The starting design was an antibody Fv directed at a DUF1737 domain-containing protein from Pseudomonadota. All structures and outcomes here were computed: each verdict on binding rests on a predicted interface, with nothing measured.

Target sequence: MKLYRLLTEDDTSAFCHKVSEALSKGWELYGDPTYAFDASNGVMRCGQAVTKEVKGSYSPDMKLGAQ

Starting heavy chain (HC) and light chain (LC): VH: QVHLVQSGSELKKPGASVKVSCKASGYTSTNNPIKWVRQAPGQGLEWMGWILSYNGETAYAQGFTGRFVFSLDTSVDTAFLEISSLKTEDTGIYYCATTEVIDSSSGHGRSKRREVWGRGTLVTVSS VL: QSVLTQPPSASGTPGQSVNISCSGSSSNKFDSGVYWYQQLPGTAPKLLIYRNDRHNSGVPDRFSGSKSDTSASLAISGLRSEDEADYYCATFDDSIDTMLFGGGTKLTVL

Backbone model:
């Protein structure tokens, strides 16, 4: 089955590390990164969708970051 | 750390214009907005809006959509507030603020937010 | 117009705790989170708490925030004379793209 994550973080190297960690665990980039303004918090936000093929059935109790 | 250095006090007559500055120093890199807040004498804080350092996009609160203009000069890391056709009710302290985002020194993949304010620019408008 | 309501004043003695309330309306349920600012006499505002209960960098743990429905509270424990200031709550109102400030609470430390 295919899993999906939208990784998000403030515009710092922390975002790059979050994505790189997912890549190191076998996640693949899906689509272009996003860069958007969060007006209520006054910060720029980065986003990157990633996908991964895993064995087994999806359960809503799964921790996607642990896969 | 980011510091916001605002220009000195201004004394103006009604009908004049003023341009106050907000220079970022100690600044590394952030695309977060410069926010502007007014405080009339003896009054509370009043949100004016923001200018996004990333692309110069602006948003103005209701009541500030006319005579008030935010701008940037990225070559000197400075934001400006220009007020035209000054009125006596424009008297007050004008603050700039921004949010600095920094990586946690001990943990990868986490950022922290720190809001920073300038000391304010007093604009006095009197006949 | 949507207004955040704060008591105009509050007081306490050194070492005590005080709570400063902030009430929204049915049209403003603090969906964007509640912010708390301290303004010492003659100085710029300083952000204490953002998004209900998170500390701005460098803010002591004796300041804490909480929120329910349309009500929020700033708690200050271990009161000190330097805590004497004006305190403002704020929230971002997405419907008008505007940060709304409360009218402020003047805290006196007796």
């Amino acid at each position: 089955m295919k899993l999906y994550r939208l990784l998000t973080e403030d515009d710092t190297s922390a975002f790059c590390h979050k994505v790189s960690e997912a890549l190191s665990k076998g996640w693949e980039l899906y689509g272009d990164p996003t860069y958007a303004f969060d007006a209520s918090n006054g910060v720029m936000r980065c986003g990157q969708a990633v996908t991964k093929e895993v064995k087994g059935s999806y359960s809503p109790d799964m921790k996607l970051g642990a896969q | 750390q980011v510091h916001l250095v605002q220009s000195g006090s201004e004394l103006k007559k009604p009908g004049a214009s003023v341009k106050v500055s907000c220079k970022a120093s100690g600044y590394t890199s952030t695309n977060n907005p410069i926010k502007w807040v007014r405080q009339a004498p003896g009054q509370g804080l009043e949100w004016m809006g923001w200018i996004l350092s990333y692309n110069g996009e602006t948003a103005y609160a209701q009541g500030f959509t006319g005579r008030f203009v935010f701008s940037l000069d990225t070559s000197v890391d400075t934001a400006f507030l220009e007020i035209s056709s000054l009125k006596t009710e424009d008297t007050g302290i004008y603050y700039c603020a921004t949010t600095e985002v920094i990586d946690s020194s001990s943990g990868h993949g986490r950022s922290k937010r720190r809001e920073v304010w300038g000391r304010g620019t007093l604009v006095t408008v009197s006949s | 117009q949507s207004v955040l309501t704060q008591p105009p004043s509050a007081s306490g003695t050194p070492g005590q705790s005080v709570n400063i309330s902030c009430s929204g309306s049915s049209s403003n349920k603090f969906d964007s989170g509640v912010y708390w600012y301290q303004q010492l006499p003659g100085t710029a505002p300083k952000l204490l708490i953002y998004r209900n209960d998170r500390h701005n960098s460098g803010v002591p743990d004796r300041f804490s925030g909480s929120k329910s429905d349309t009500s929020a509270s700033l708690a200050i424990s271990g009161l000190r004379s330097e805590d004497e200031a004006d305190y403002y709550c704020a929230t971002f109102d997405d419907s008008i793209d505007t940060m709304l400030f409360g009218g402020g609470t003047k805290l006196t430390v007796l």

Numbering runs sequentially along each chain, and residues without an HC or LC label belong to the target. CDR-H1 and CDR-H2 lay against the strand residues Y35, F37 and G42 to M44. CDR-H3 reached from V43 across E9, D10 and T12 to the helix at S13 and A14, while the LC met the loop from A39 to N41.

## Variant 1: HC 103 and 111

Two CDR-H3 substitutions, D to E at position 103 and S to M at position 111, scored below the starting design. HC D103 had hydrogen-bonded to T12, S13 and the A14 backbone, and HC S111 to E9 and D10. The variant could not be placed reliably, but methionine lacks serine's hydroxyl and may have suited those acidic neighbours poorly.

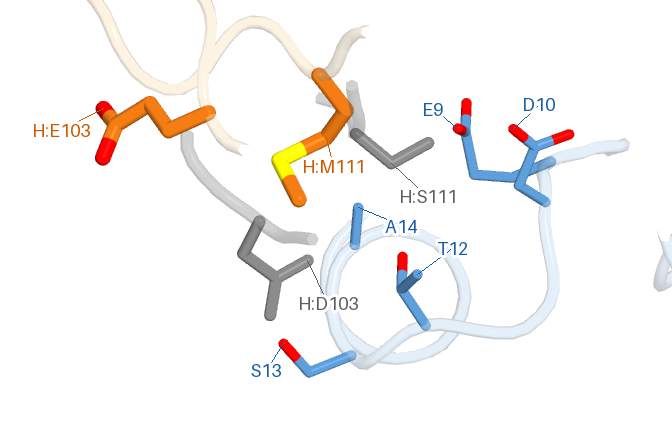
HC S111M and D103E beside E9, D10 and T12 to A14, with old side chains gray, new ones orange and target residues blue. These views use one predicted model apiece and draw its polar contacts as dashes; only those that persist from model to model count as bonds in the text.

## Variant 2: HC 54 and 113

With Y to F at HC position 54 and R to L at HC position 113, predicted affinity was lower. HC Y54 had rested on Y35, and HC R113 had formed a salt bridge with D10 while lying against V43, near the like-charged R45. No dependable pose emerged. Leucine cannot make that salt bridge, a plausible cost, though the missing tyrosine hydroxyl could also have mattered.

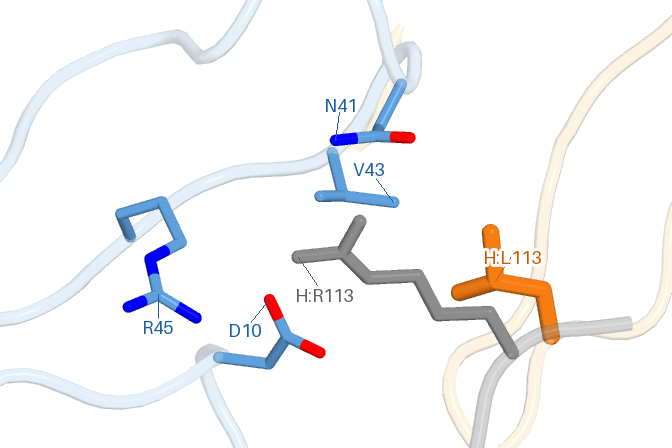
HC R113L with D10, N41, V43 and R45.

## Variant 3: HC 30 and LC 32

Changing T to D at HC position 30 and S to N at LC position 32 was predicted to stabilize the complex. HC 30 made no lasting contact either way. In CDR-L1, the larger asparagine packed against S40, which serine had only grazed. Elsewhere, HC P33 shifted from G42 to M44 and HC V101 reached V43, while HC N32 lost V43 and M44. Either substitution could have been responsible, and the pair became part of the working design.

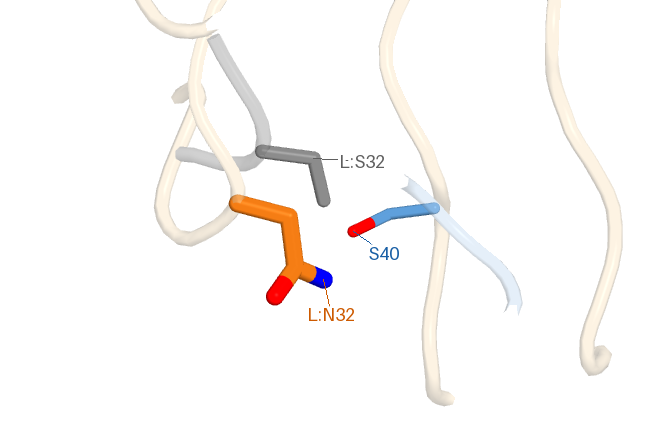
LC S32N next to S40.

## Variant 4: HC 31 and 33

In CDR-H1, N to W at position 31 and P to R at position 33 ranked far lower than the working design. HC N31 had hydrogen-bonded to D11 and Y35, and HC P33 had sat against F37 and M44. The new pose was uncertain. Both replacements are bulky, and arginine may have been a poor match for proline's nonpolar surroundings.

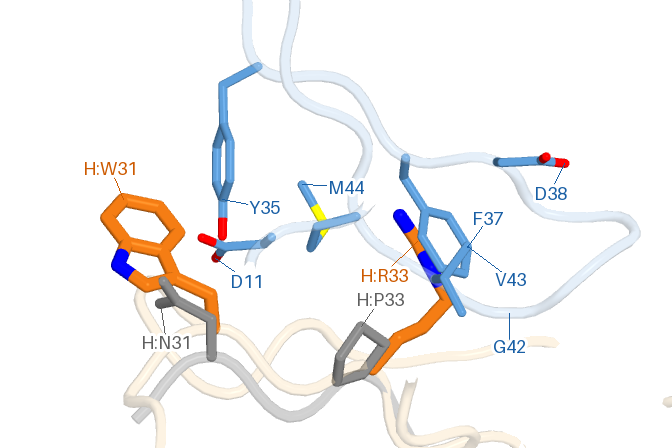
HC N31W and P33R laid onto the earlier pose, with D11, Y35, F37, D38 and G42 to M44.

## Variant 5: HC 54 and 111

The variant with Y to W at HC position 54 and S to N at HC position 111 was expected to be a weaker binder. Tryptophan kept tyrosine's contacts with Y35 and M44. Asparagine still hydrogen-bonded to E9 and T12, but lost serine's backbone bond to E9 and its packing on D10. HC D103 also lost its bond to A14, suggesting that even a modestly larger polar residue unsettled CDR-H3.

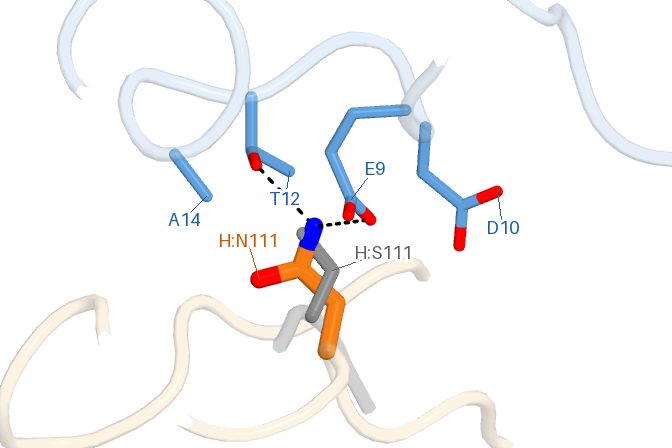
HC S111N among E9, D10, T12 and A14.

## Variant 6: HC 29 and 111

Substituting S to P at HC position 29 and S to R at HC position 111 scored far below the working design. HC S29 had no regular partner, whereas HC S111 had nestled against E9, D10 and T12. With no trustworthy pose, the cause stayed open: arginine may have been too long despite its complementary charge, or proline may have distorted CDR-H1.

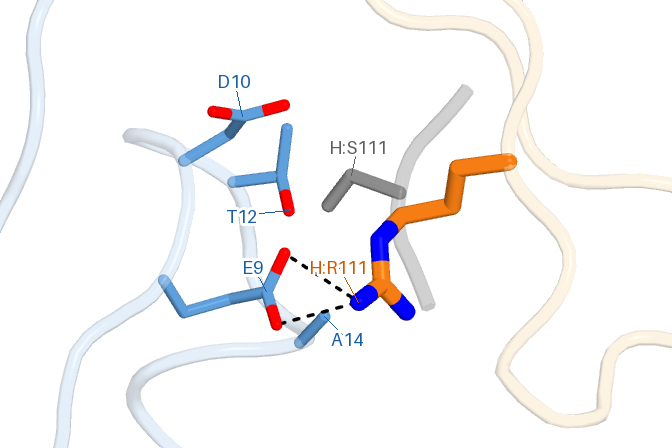
HC S111R with E9, D10, T12 and A14.

## Variant 7: HC 101 and 108

Predicted affinity was higher with V to S at position 101 and H to P at position 108, both in CDR-H3. Valine had packed on D10, T12 and V43; serine kept only D10 but added a hydrogen bond, a natural pairing of hydroxyl and carboxylate. Proline extended histidine's contact with H17 to include K18, and HC N31 gained packing on Y35. Both substitutions were carried forward, with their separate shares unknown.

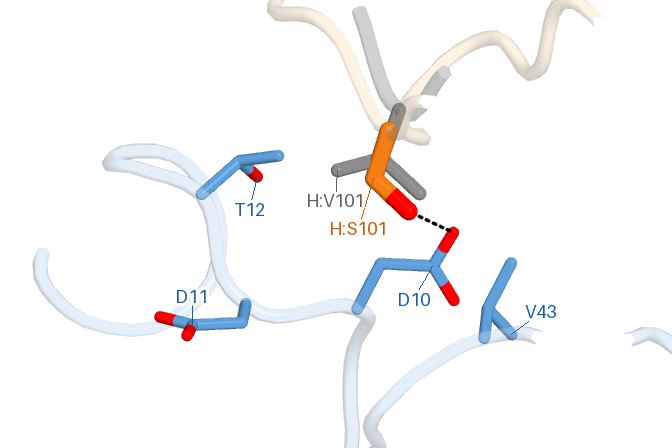
HC V101S beside D10, D11, T12 and V43.

## Variant 8: HC 106 and 108

Two CDR-H3 substitutions, S to T at position 106 and P to E at position 108, ranked lower. Neither residue at HC 106 held a contact. Glutamate gave up proline's packing on H17 and K18 without forming a steady salt bridge to the lysine, so losing touch with the helix was the likelier explanation.

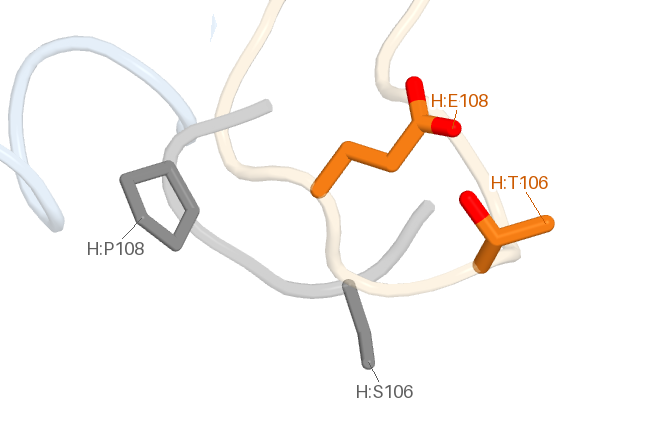
HC P108E and S106T, with the old binder laid onto the new pose and no target residue near enough to draw.

## Variant 9: HC 99, HC 101 and LC 35

Together, T to K at HC position 99, S to G at HC position 101 and Y to L at LC position 35 were predicted to destabilize the complex greatly. HC T99 had packed on V43, HC S101 had bonded to D10, and LC Y35 to N41 and the S40 backbone. The pose became unreliable. Glycine and leucine lack hydrogen-bonding side chains, and lysine brought a charge toward nonpolar V43, so any of these could have contributed.

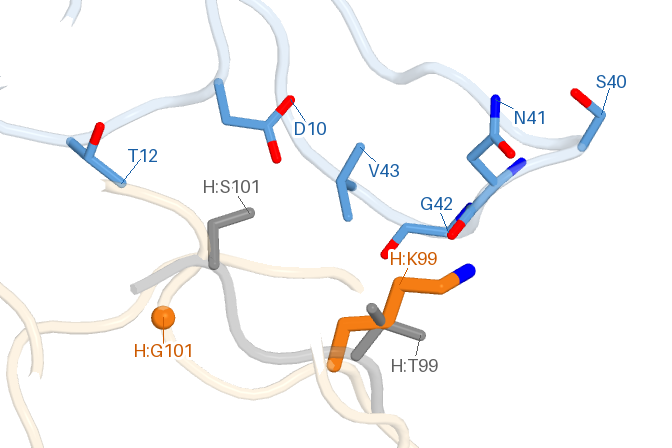
HC T99K and S101G laid onto the earlier pose, with D10, T12 and S40 to V43.

## Variant 10: HC 31 and 109

A much weaker binder was expected from N to W at HC position 31 with G to R at HC position 109. HC N31 had bonded to and packed on Y35, while HC G109 had only brushed E9 and A14. The model found no convincing placement. Tryptophan at HC 31 was shared with variant 4, casting suspicion on its rigid bulk, although it was never tested alone.

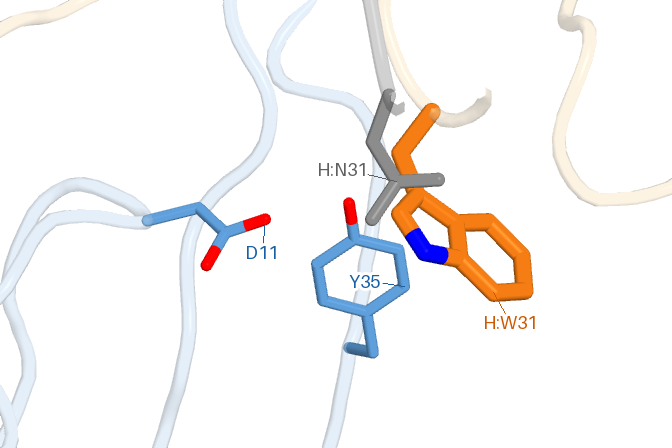
HC N31W near D11 and Y35.

## Variant 11: HC 50 and 111

Combining W to Y at HC position 50 with S to L at HC position 111 ranked far lower. Tyrosine still lay on F37. Leucine packed against E9, D10, T12 and A14 but made none of serine's hydrogen bonds. HC D103 lost bonds to T12 and the S13 backbone, and HC P108 left K18. Nonpolar bulk apparently could not replace a small hydrogen-bonding residue here, though the smaller ring at HC 50 may also have cost something.

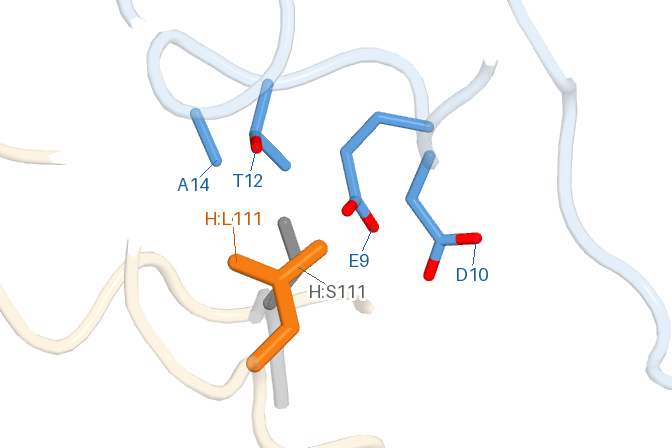
HC S111L among E9, D10, T12 and A14.

## Variant 12: HC 103, HC 109 and LC 92

The variant with D to A at HC position 103, G to L at HC position 109 and F to W at LC position 92 scored above the working design. Alanine gave up aspartate's hydrogen bonds to T12, S13 and A14, so these were dispensable in this combination. Leucine packed along H17, K18 and E21, which may have compensated, and tryptophan kept the aromatic contact with A39 and S40.

HC N32 regained V43 and M44, and HC P33 moved back from M44 to G42, while HC N31 stopped packing on Y35 and HC P108 on K18. All three substitutions were kept.

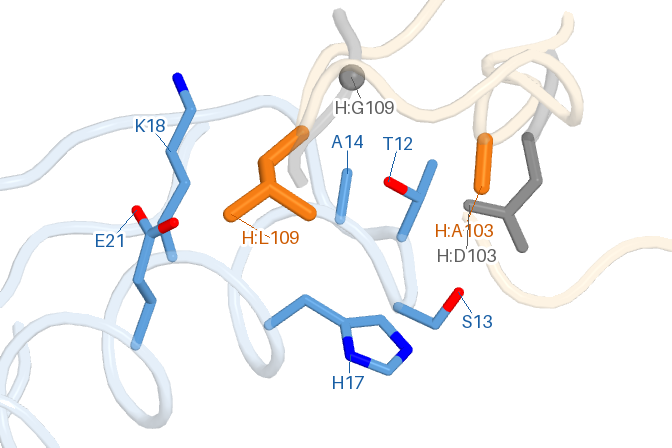
HC D103A and G109L with T12 to A14, H17, K18 and E21.

## Variant 13: HC 33 and 113

Predicted affinity was much lower after P to I at HC position 33 and R to M at HC position 113. HC P33 had fitted against F37 and G42, and HC R113 had paired with D10. No pose was well supported. As in variant 2, the arginine's charge was gone, and isoleucine may have missed the compact shape or backbone restraint of proline.

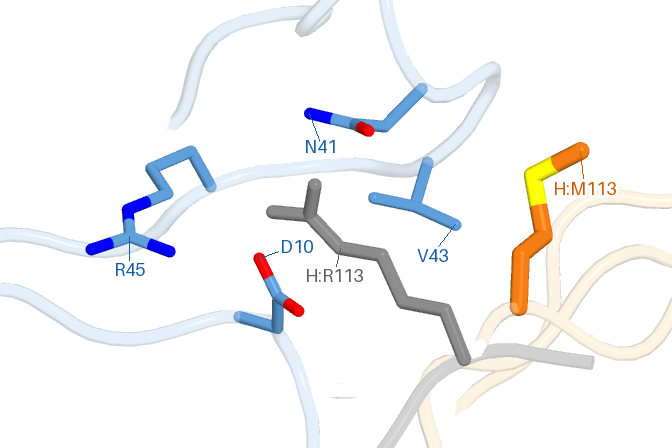
HC R113M with D10, N41, V43 and R45.

## Variant 14: HC 52, HC 99 and LC 92

Introducing L to Y at HC position 52, T to R at HC position 99 and W to D at LC position 92 scored far below the working design. The old residues had packed on F37, V43 and the A39–S40 loop, respectively. The binder's placement was uncertain, but crowding F37 or putting charges into packing sites could explain the drop.

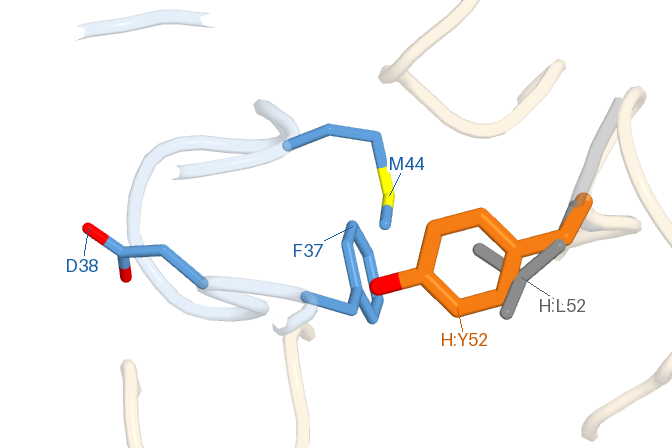
HC L52Y laid onto the earlier pose, with F37, D38 and M44.

## Variant 15: HC 31 and 102

With N to R at HC position 31 and I to Y at HC position 102, the design was expected to be a stronger binder. Arginine lost asparagine's hydrogen bonds to D11 and Y35 and only skimmed those residues and M44. Tyrosine, like isoleucine, scarcely reached T12. The contacts did not explain the gain, and both substitutions were retained.

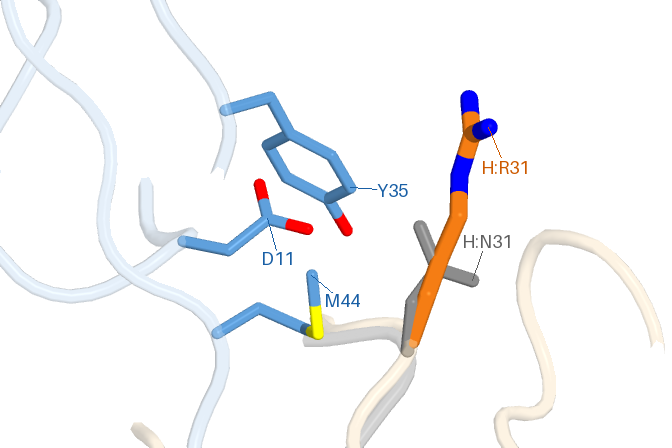
HC N31R near D11, Y35 and M44.

## The resulting design

Variant 15 was the best overall and ranked far higher than the start, with a moderately confident predicted interface. It carried HC D30, R31, S101, Y102, A103, P108 and L109, plus LC N32 and W92.

Final sequences: VH: QVHLVQSGSELKKPGASVKVSCKASGYTSDRNPIKWVRQAPGQGLEWMGWILSYNGETAYAQGFTGRFVFSLDTSVDTAFLEISSLKTEDTGIYYCATTESYASSSGPLRSKRREVWGRGTLVTVSS VL: QSVLTQPPSASGTPGQSVNISCSGSSSNKFDNGVYWYQQLPGTAPKLLIYRNDRHNSGVPDRFSGSKSDTSASLAISGLRSEDEADYYCATWDDSIDTMLFGGGTKLTVL

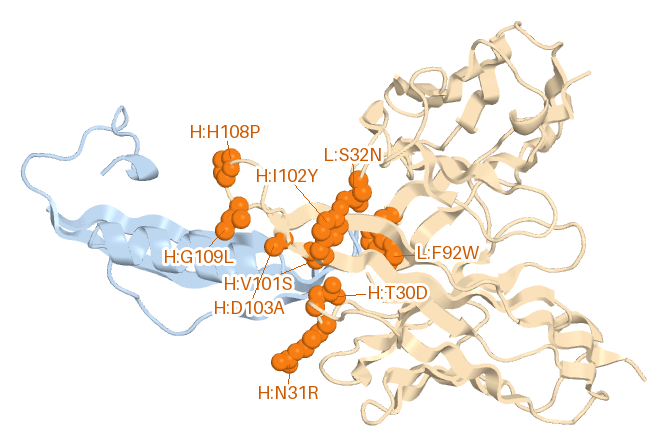
The final complex, with the target pale blue, the binder pale orange and side chains that differ from the start as orange spheres.

## What the predictions favored

Substitutions always came in groups, so these preferences are inferences. Around E9, D10 and T12, the predictions favored small hydroxyl side chains at HC 101 and 111, with HC R113 supplying a salt bridge. On the strand face, they favored keeping HC P33, W50 and L52 against F37, HC Y54 against Y35 and M44, and the small HC N32 and T99 against V43.

The helix near H17 appeared to suit nonpolar packing, from proline at HC 108 and, in the final pose, leucine at HC 109. The A39 to N41 loop was held by an aromatic at LC 92, asparagine at LC 32, and hydrogen bonds from LC Y35 and R51.

The predictions argued against enlarging HC 111, replacing HC P33, removing the charge at HC 113, or placing long basic residues at HC 99, glutamate at HC 108 or tryptophan at HC 31. Not every hydrogen bond needed preserving: those from HC 31 and 103 were given up in variants that ranked higher.